# Editing a nanobody against an acetate--CoA ligase family protein

The target is an acetate--CoA ligase family protein from a Micrarchaeota archaeon.

Target sequence: MLLGYEETKKLLHRHGIALAEGFYCKTVEEVLKKSKTLQGPWVLKVVGGGVLHKTEKKLIALDLYDFEHLYHAAQRLEKNVITCGLQGGECGFLLQKELKGVELIIGGKEDAVFGKTILFGSGGVMVELFKDFSTRVCPINAGDAREMIGETKSSVFFSKEGFRSRKASKEKIVELLLKTSRLLKKETQVKELDFNPVIADGRNAWVVDAKITVD

Starting nanobody, numbered sequentially: DVQLVESGGGLVQAGGSLRVSCAASGRSYRLNAMGWFRQAPGKEREFVAAIILWFESTYYADSVKGRFTISRDSAKNTVYLQMNSLKPEDTAVYYCAAIRGGTQIRGFSEERFAYWGQGTQVTVSS

Predicted complex (target, then binder):
């Protein structure tokens, strides 16, 4: 059973995990109302049980710098819900502040042999296409987390120089991995967890999209 | 640190089916992928199939597509190769192999695999 947005938000907050600032909205009108209380630029996406990985690109709008961009994006996404066959489903809009940084992924699974396991890797399609990830059995310590980061190509962003003007705080990612490991161990009902993307810059790391499956 | 043990090889008639298994033990939680290679007498070892353990996506050599299926039993930490419609040219020693975590997986060339089993013989009689 996939947790809803508010349930996910509460769970992550209990474990001190930073979730990107945003609002779940049922209607375009609600999106526009909430945009007045959330500083842009914005990301708008359709979320819910009917949204599949292969249709997600049609159901997200980025780089929404003002009200006019947001309004047109909301109308487009509403139309695309129908085109993707999601009308009448349990779908809504997630309005978020757009965050910039290195895109990463953190995963969690219940494994029948090892118990709770955790994954770290490159965000977006890089992790799937290039299989650039590392895994450990929970609980992990700081050393485990540093090894996980160093085993991936994303490690170039954690150097003092960064890479191509992008830099990520290793300390913040280690902290997030430790918190996620503790969440996985403490919350026995959690069967699957997918933080994709996690966005990190030189000072911060945020979970932008979280999918958590429980018994 | 990781041990791979194959089982299930044997003799089978052409057109028949056989399932080979690979059990992983030790620090196998660090593995990104497991797969199968085969080596026929007098030939180089060639890729057969692989599975990415976290995502369970599967990959096959052209020569076995549609006939072989790789799968994982997460409950037993075991990877299977179901081989159907077997041909005499499928006769080989089948090796389980694994890619260690953090290894970038572009293709399934032999050098990408850090761990290997001892192999199991599959013989397909005509």
């Amino acid at each position: 059973m996939l947790l809803g947005y508010e349930e996910t938000k509460k769970l992550l907050h209990r474990h001190g995990i930073a979730l990107a600032e945003g609002f779940y909205c049922k209607t375009v009108e609600e999106v526009l109302k909430k945009s007045k209380t959330l500083q842009g630029p914005w990301v708008l996406k359709v979320v819910g049980g009917g949204v599949l990985h292969k249709t997600e690109k049609k159901l997200i709008a980025l780089d929404l710098y003002d009200f006019e961009h947001l309004y047109h994006a909301a109308q487009r996404l509403e139309k695309n819900v129908i085109t993707c066959g999601l009308q009448g489903g349990e779908c809504g809009f997630l309005l978020q502040k757009e965050l910039k940084g290195v895109e990463l992924i953190i995963g969690g699974k219940e494994d029948a042999v090892f118990g709770k396991t955790i994954l770290f890797g490159s965000g977006g399609v890089m992790v799937e296409l290039f299989k650039d990830f590392s895994t450990r059995v929970c609980p992990i310590n700081a050393g485990d987390a540093r090894e996980m980061i160093g085993e991936t190509k994303s490690s170039v962003f954690f150097s003092k120089e960064g890479f191509r003007s992008r830099k990520a705080s290793k300390e913040k990612i280690v902290e997030l991995l430790l918190k996620t490991s503790r969440l996985l161990k403490k919350e026995t009902q959690v069967k699957e967890l997918d933080f994709n993307p996690v966005i990190a810059d030189g000072r911060n790391a945020w979970v932008v999209d979280a999918k958590i499956t429980v018994d | 640190d990781v041990q791979l043990v194959e089982s299930g090889g044997g003799l089978v008639q052409a057109g028949g089916s056989l399932r080979v298994s690979c059990a992983a033990s030790g620090r196998s939680y660090r593995l990104n992928a497991m797969g199968w290679f085969r080596q026929a007498p007098g030939k180089e070892r060639e890729f057969v199939a692989a599975i990415i353990l976290w995502f369970e996506s599967t990959y096959y050599a052209d020569s076995v597509k549609g006939r072989f299926t790789i799968s994982r039993d997460s409950a037993k930490n075991t990877v299977y190769l179901q081989m159907n419609s077997l041909k005499p040219e499928d006769t080989a020693v089948y090796y389980c192999a694994a890619i260690r975590g953090g290894t970038q997986i572009r293709g399934f060339s032999e050098e990408r695999f850090a761990y290997w089993g001892q192999g199991t013989q599959v013989t397909v009689s005509s």

All structures, and all judgments of whether an edit helps, hurts or preserves binding, are computed rather than measured.

## Round 1: R30Y and W54L

R30Y in CDR1 and W54L in CDR2 are together predicted to weaken binding greatly. In the parent sequence, R30 forms a salt bridge with target E147, while W54 lies across target strand residues G107–K109, T117–L119, F133 and T135. Leucine probably cannot cover that surface, and tyrosine lacks the charge. The variant has no reliable modelled placement, and either edit could be responsible.

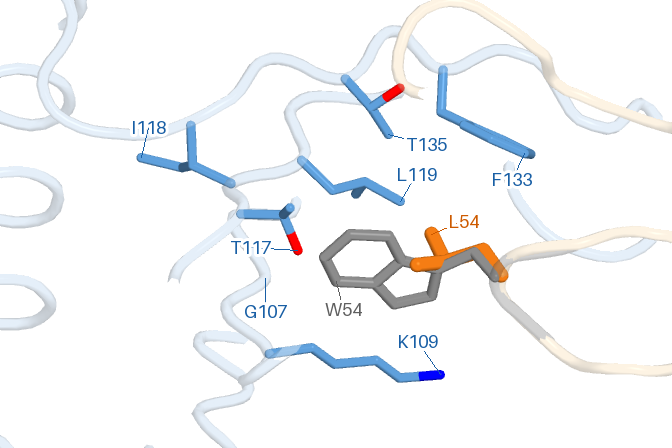
W54L overlaid on the earlier pose near target K109, L119 and F133, with the old side chain gray, the new one orange and target residues blue. Throughout, dashed lines are the polar contacts of just the one model drawn; a bond that most other predictions lack is treated as absent in the text.

## Round 2: Q104I

Q104I in CDR3 is computed to be favorable. Glutamine rests against target K153, whereas isoleucine contacts target F130 and K131. A nonpolar side chain plausibly suits the phenyl ring and the lysine's hydrocarbon stem. Q104I joins the parent sequence.

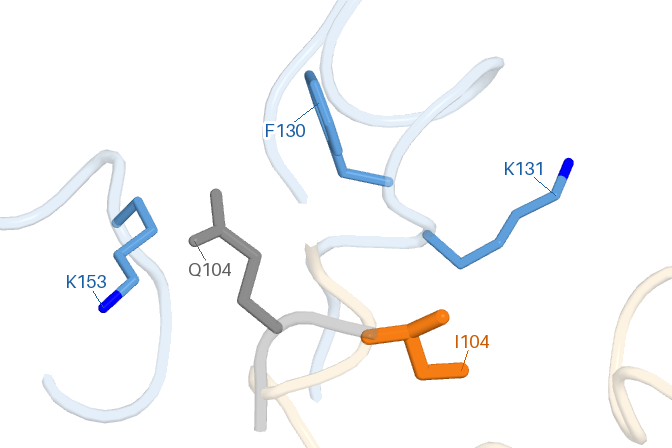
Q104I with target F130, K131 and K153.

## Round 3: I52K and G102S

Pairing I52K in CDR2 with G102S in CDR3 is computed to be highly unfavorable. Both original residues meet target F133, I52 through packing and G102 through a backbone-to-backbone hydrogen bond. Lysine may put a charge against the ring, or serine may crowd the loop, but there is no dependable structure to tell these apart.

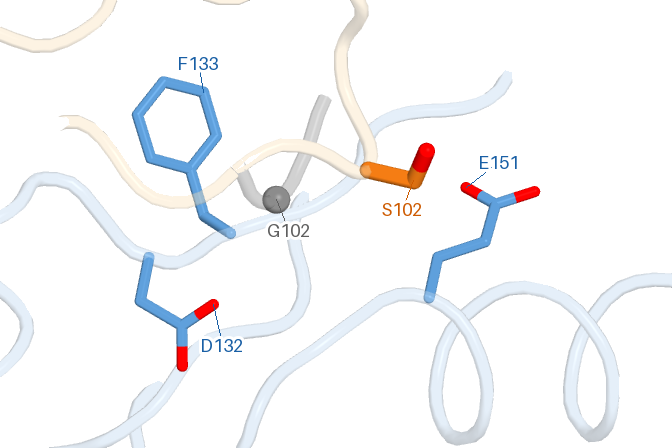
G102S superimposed on the earlier pose, with target D132, F133 and E151.

## Round 4: F55W and I104R

With F55W in CDR2 and I104R in CDR3, binding is predicted to weaken sharply. Binder F55 sits against target V127 and F133, and I104 against target F130 and K131. The variant cannot be placed with confidence, so a larger ring and a new positive charge at these largely nonpolar contacts are both suspects.

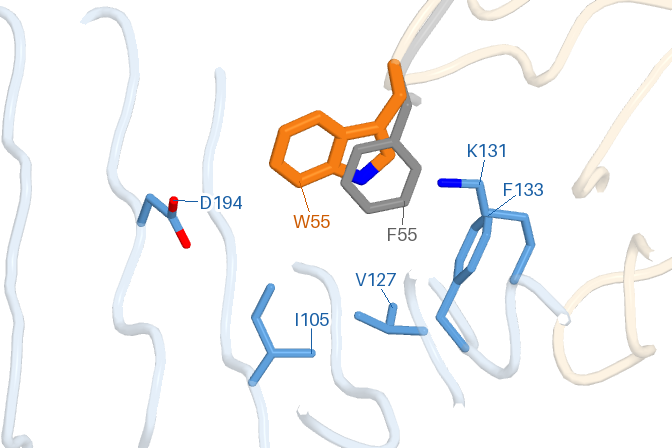
F55W overlaid on the earlier pose, with target I105, V127 and F133.

## Round 5: S57T

S57T in CDR2 is computed to be roughly neutral. Serine only grazes target K131, and threonine makes no lasting contact, so the extra methyl seems to have little to work with. The parent sequence keeps S57.

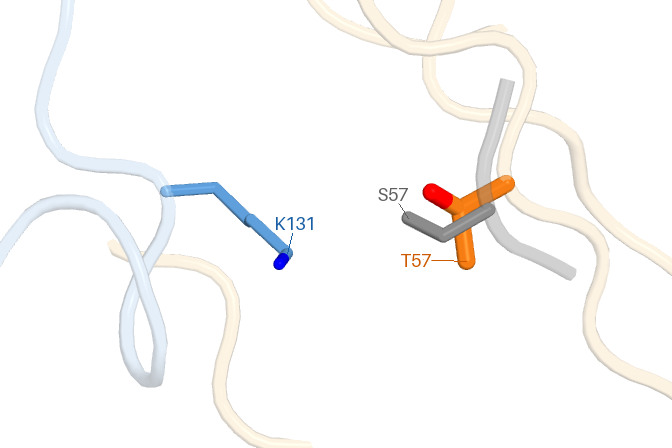
S57T with target K131.

## Round 6: F55W, T103V and G107D

F55W, combined with T103V and G107D in CDR3, is predicted to strengthen binding. W55 retains target V127 and F133 and also reaches L119. Neither T103 nor G107 of the binder has a steady partner; after editing, V103 brushes target F130 and K131, and D107 still has none. Binder I104 also gains target D132.

Wider hydrophobic coverage by tryptophan is a reasonable explanation, though no edit is isolated. Its acceptance here points toward I104R as the problem in round 4. All three edits carry forward.

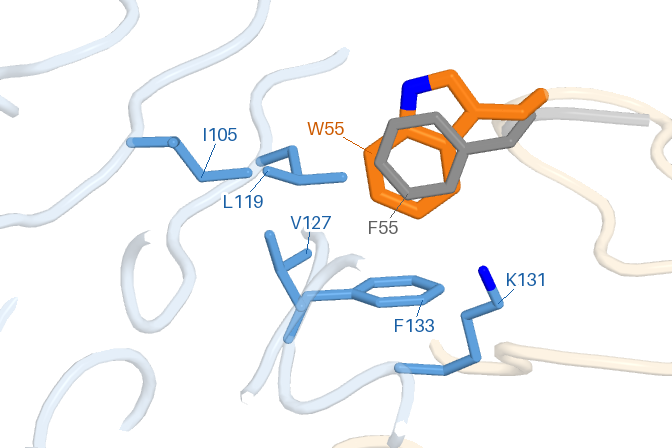
F55W with target I105, L119, V127 and F133.

## Round 7: I105Y and R106S

The CDR3 pair I105Y and R106S is computed to be unfavorable. Binder I105 shares a backbone hydrogen bond with target F130 and leans on K131, while R106 lies against that same F130. Neither replacement holds a contact. Binder I104 also loses target F130 and D132, and binder N77 loses target F114, although W55 picks up target K131. This stretch of CDR3 appears to come loose.

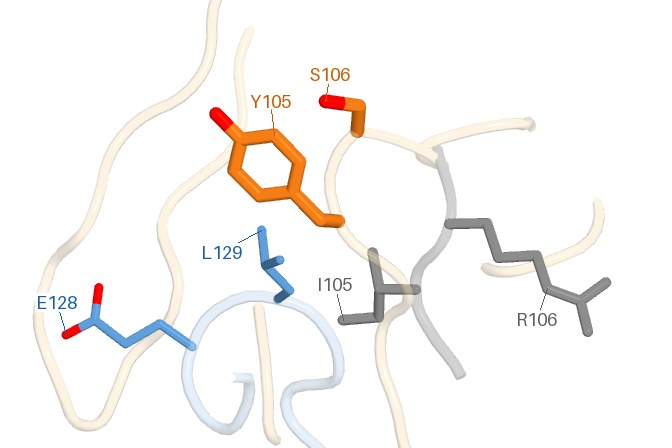
I105Y and R106S with target E128 and L129, the old binder overlaid on the new pose.

## Round 8: I105V and R106I

I105V and R106I leave predicted binding about unchanged. V105 preserves the backbone bond to target F130 and the contact with K131, and I106 still touches F130. This suggests that packing matters more than charge at 106. Neither edit is kept.

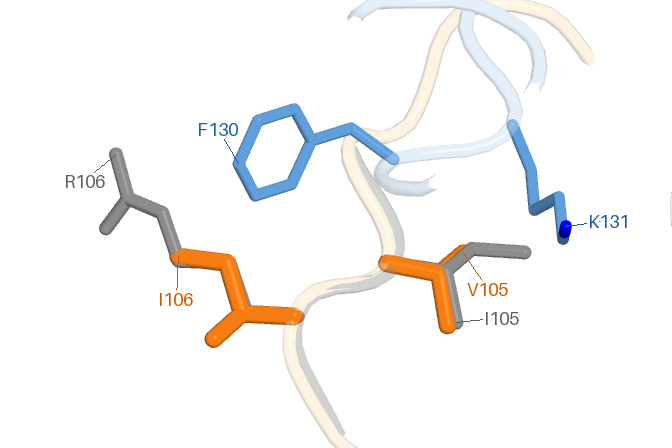
I105V and R106I with target F130 and K131.

## Round 9: G101A

G101A in CDR3 is predicted to weaken binding severely. Glycine only skims target F133, and the alanine variant yields no trustworthy pose. So slight a contact does not explain the result, though the loop may need glycine's flexibility in this particular sequence.

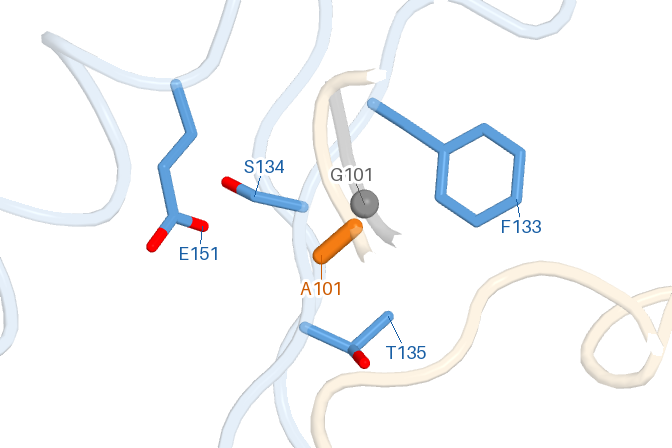
G101A with target F133, S134, T135 and E151.

## Round 10: W54V, G102K and R106E

Together, W54V, G102K and R106E are computed to be strongly unfavorable. No convincing complex emerges. Valine is probably too small for the target strand surface under W54, echoing round 1. However, lysine could also disturb G102's backbone bond to target F133, and glutamate reverses the charge beside target F130.

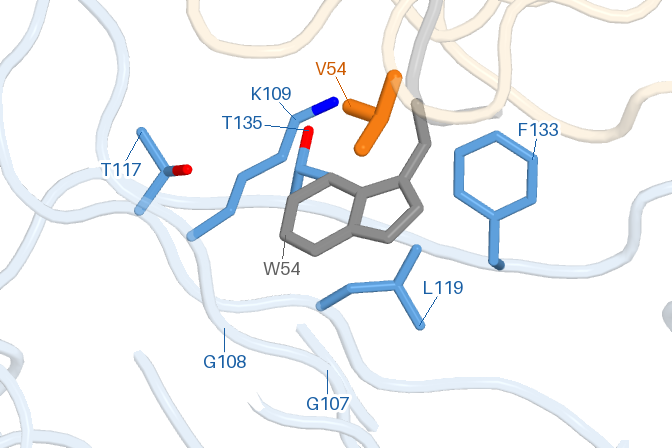
W54V superimposed on the earlier pose, with target G107, K109, L119 and F133.

## Round 11: I52L and I104V

For I52L with I104V, the prediction is much weaker binding. I52 contacts target K131 and F133, and I104 now contacts target F130, D132 and K153. Both replacements stay hydrophobic, so branching or reach may matter, but the variant's placement is too uncertain to show how.

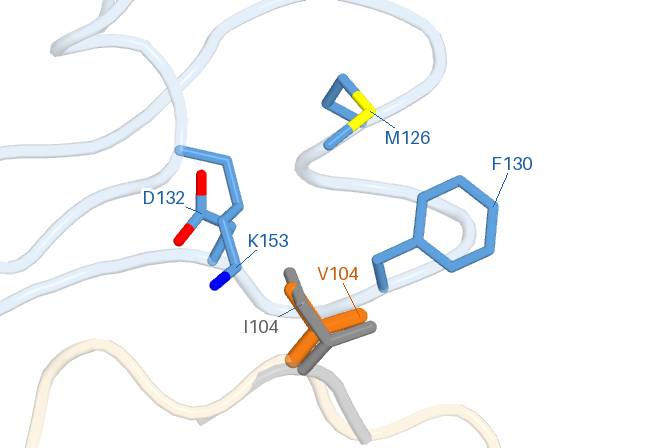
I104V with target M126, F130, D132 and K153.

## Round 12: G101A and R112D

G101A with R112D, both in CDR3, is computed to be favorable. Where glycine skims target F133, A101 nestles against target S134 and E151, and binder G102 switches its backbone hydrogen bond from target F133 to E151.

Only R112D separates this variant from round 9, yet neither residue at 112 steadily touches the target. Direct contacts therefore do not explain the reversal; the charge change may alter the loop's preferred shape. Both edits enter the parent sequence.

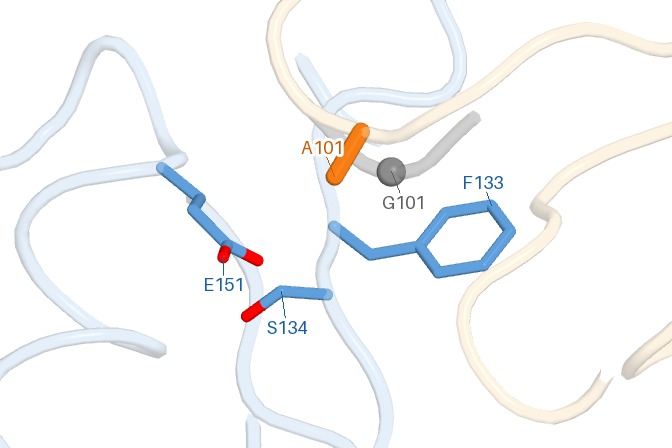
G101A with target F133, S134 and E151.

## Round 13: N32I and W54D

N32I in CDR1 plus W54D is predicted to weaken binding substantially. In the parent sequence, N32 hydrogen-bonds to the backbone of target F133, and W54 covers the strands. The variant docks differently, with D54 meeting target F157, R164 and R166, and I32 grazing target E103. Despite a salt bridge to R166, the new arrangement apparently cannot replace the lost packing and hydrogen bonding.

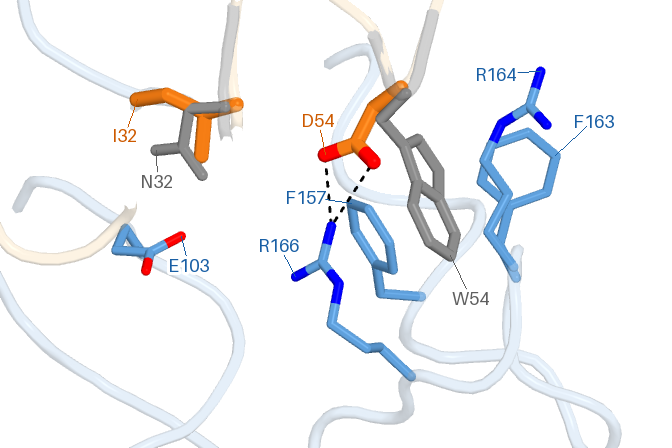
W54D and N32I with target E103, F157, R164 and R166, the old binder overlaid on the new pose.

## Round 14: R30N, N32V and I105W

The combination of R30N, N32V and I105W is computed to be very unfavorable. N30 trades the salt bridge with target E147 for hydrogen bonds to T135, R136 and E151. V32 still touches target F133, but its side chain cannot bond to the backbone. W105 keeps target K131 but loses the backbone bond to F130. Binder W55 and I104 also lose target V127 and D132, respectively. These scattered losses seem to outweigh the new bonds.

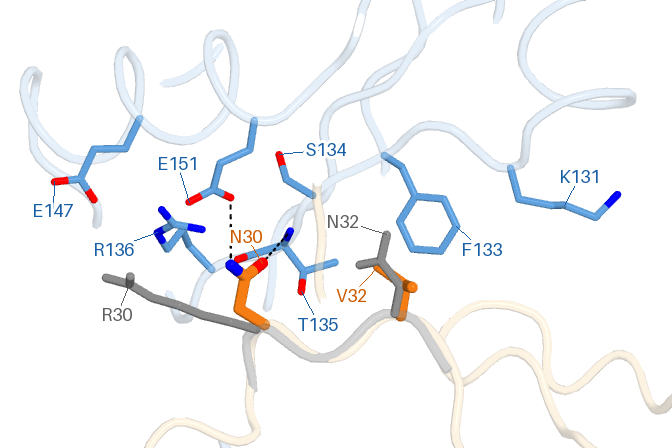
R30N and N32V with target F133, T135, R136, E147 and E151.

## Round 15: Y29H and N32S

Y29H and N32S in CDR1 are predicted to weaken binding by a wide margin. Y29 lies against target F114, R136 and V137 and makes a backbone hydrogen bond to T135. Histidine offers less surface, and serine may fall short of the target F133 backbone that N32 reaches. Without a reliable pose, both explanations remain tentative.

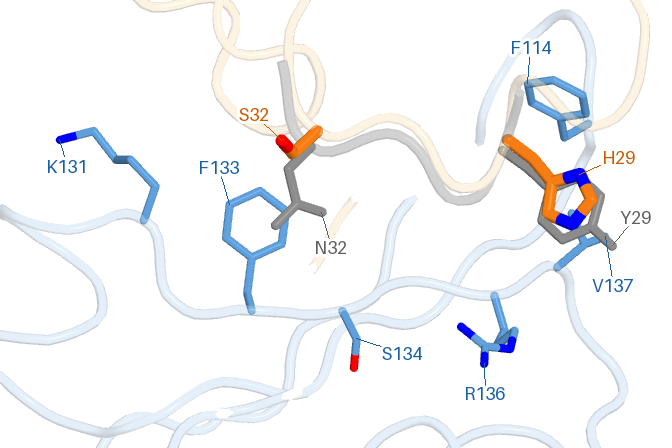
Y29H and N32S with target F114, F133, R136 and V137.

## Round 16: R30K and I104L

R30K and I104L are predicted to strengthen binding. K30 stays against the like-charged target R136 and lacks arginine's salt bridge to E147. L104 keeps target F130, D132 and K153 and adds M126. Leucine may fit this helical patch better, although the edits are not tested separately. Both are kept.

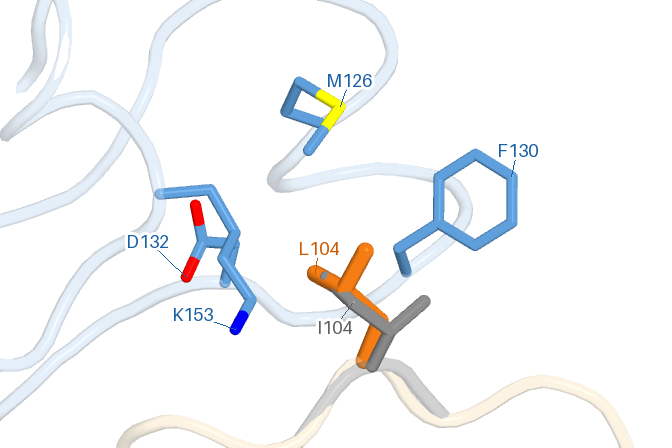
I104L with target M126, F130, D132 and K153.

## What this target wants from a binder

The best design comes from round 16 and is predicted to bind far better than the start. It carries R30K, F55W, G101A, T103V, Q104L, G107D and R112D.

Final sequence: DVQLVESGGGLVQAGGSLRVSCAASGRSYKLNAMGWFRQAPGKEREFVAAIILWWESTYYADSVKGRFTISRDSAKNTVYLQMNSLKPEDTAVYYCAAIRAGVLIRDFSEEDFAYWGQGTQVTVSS

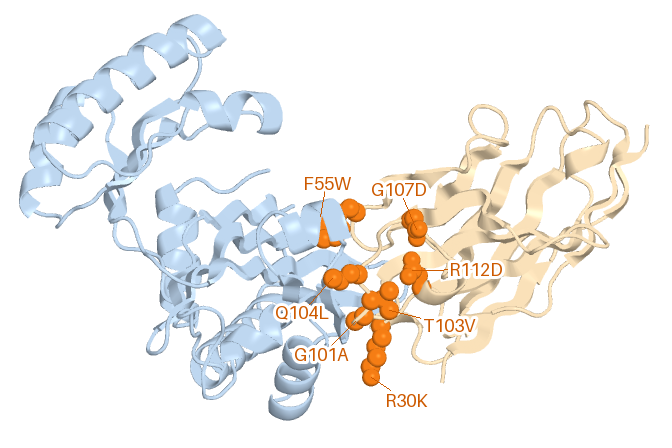
The final complex, with the target pale blue, the binder pale orange and side chains that differ from the start as orange spheres.

The predictions favor broad hydrophobic coverage around target F133, with binder W54 across the strands, W55 reaching target L119 and V127, and I52 alongside. In CDR1, they favor an aromatic Y29 and a hydrogen-bonding N32, while the salt bridge at 30 appears dispensable.

In CDR3, they favor leucine at 104 against target M126 and F130, isoleucine or valine at 105 with its backbone bond intact, and enough side chain at 106 to reach F130. Glycine stays at 102, and alanine at 101 is favorable only alongside R112D.

The computed results argue against shrinking W54, replacing Y29, N32, I52 or G102, adding positive charge at 104, or placing aromatics at 105. Each warning comes from combined edits, so individual blame remains uncertain.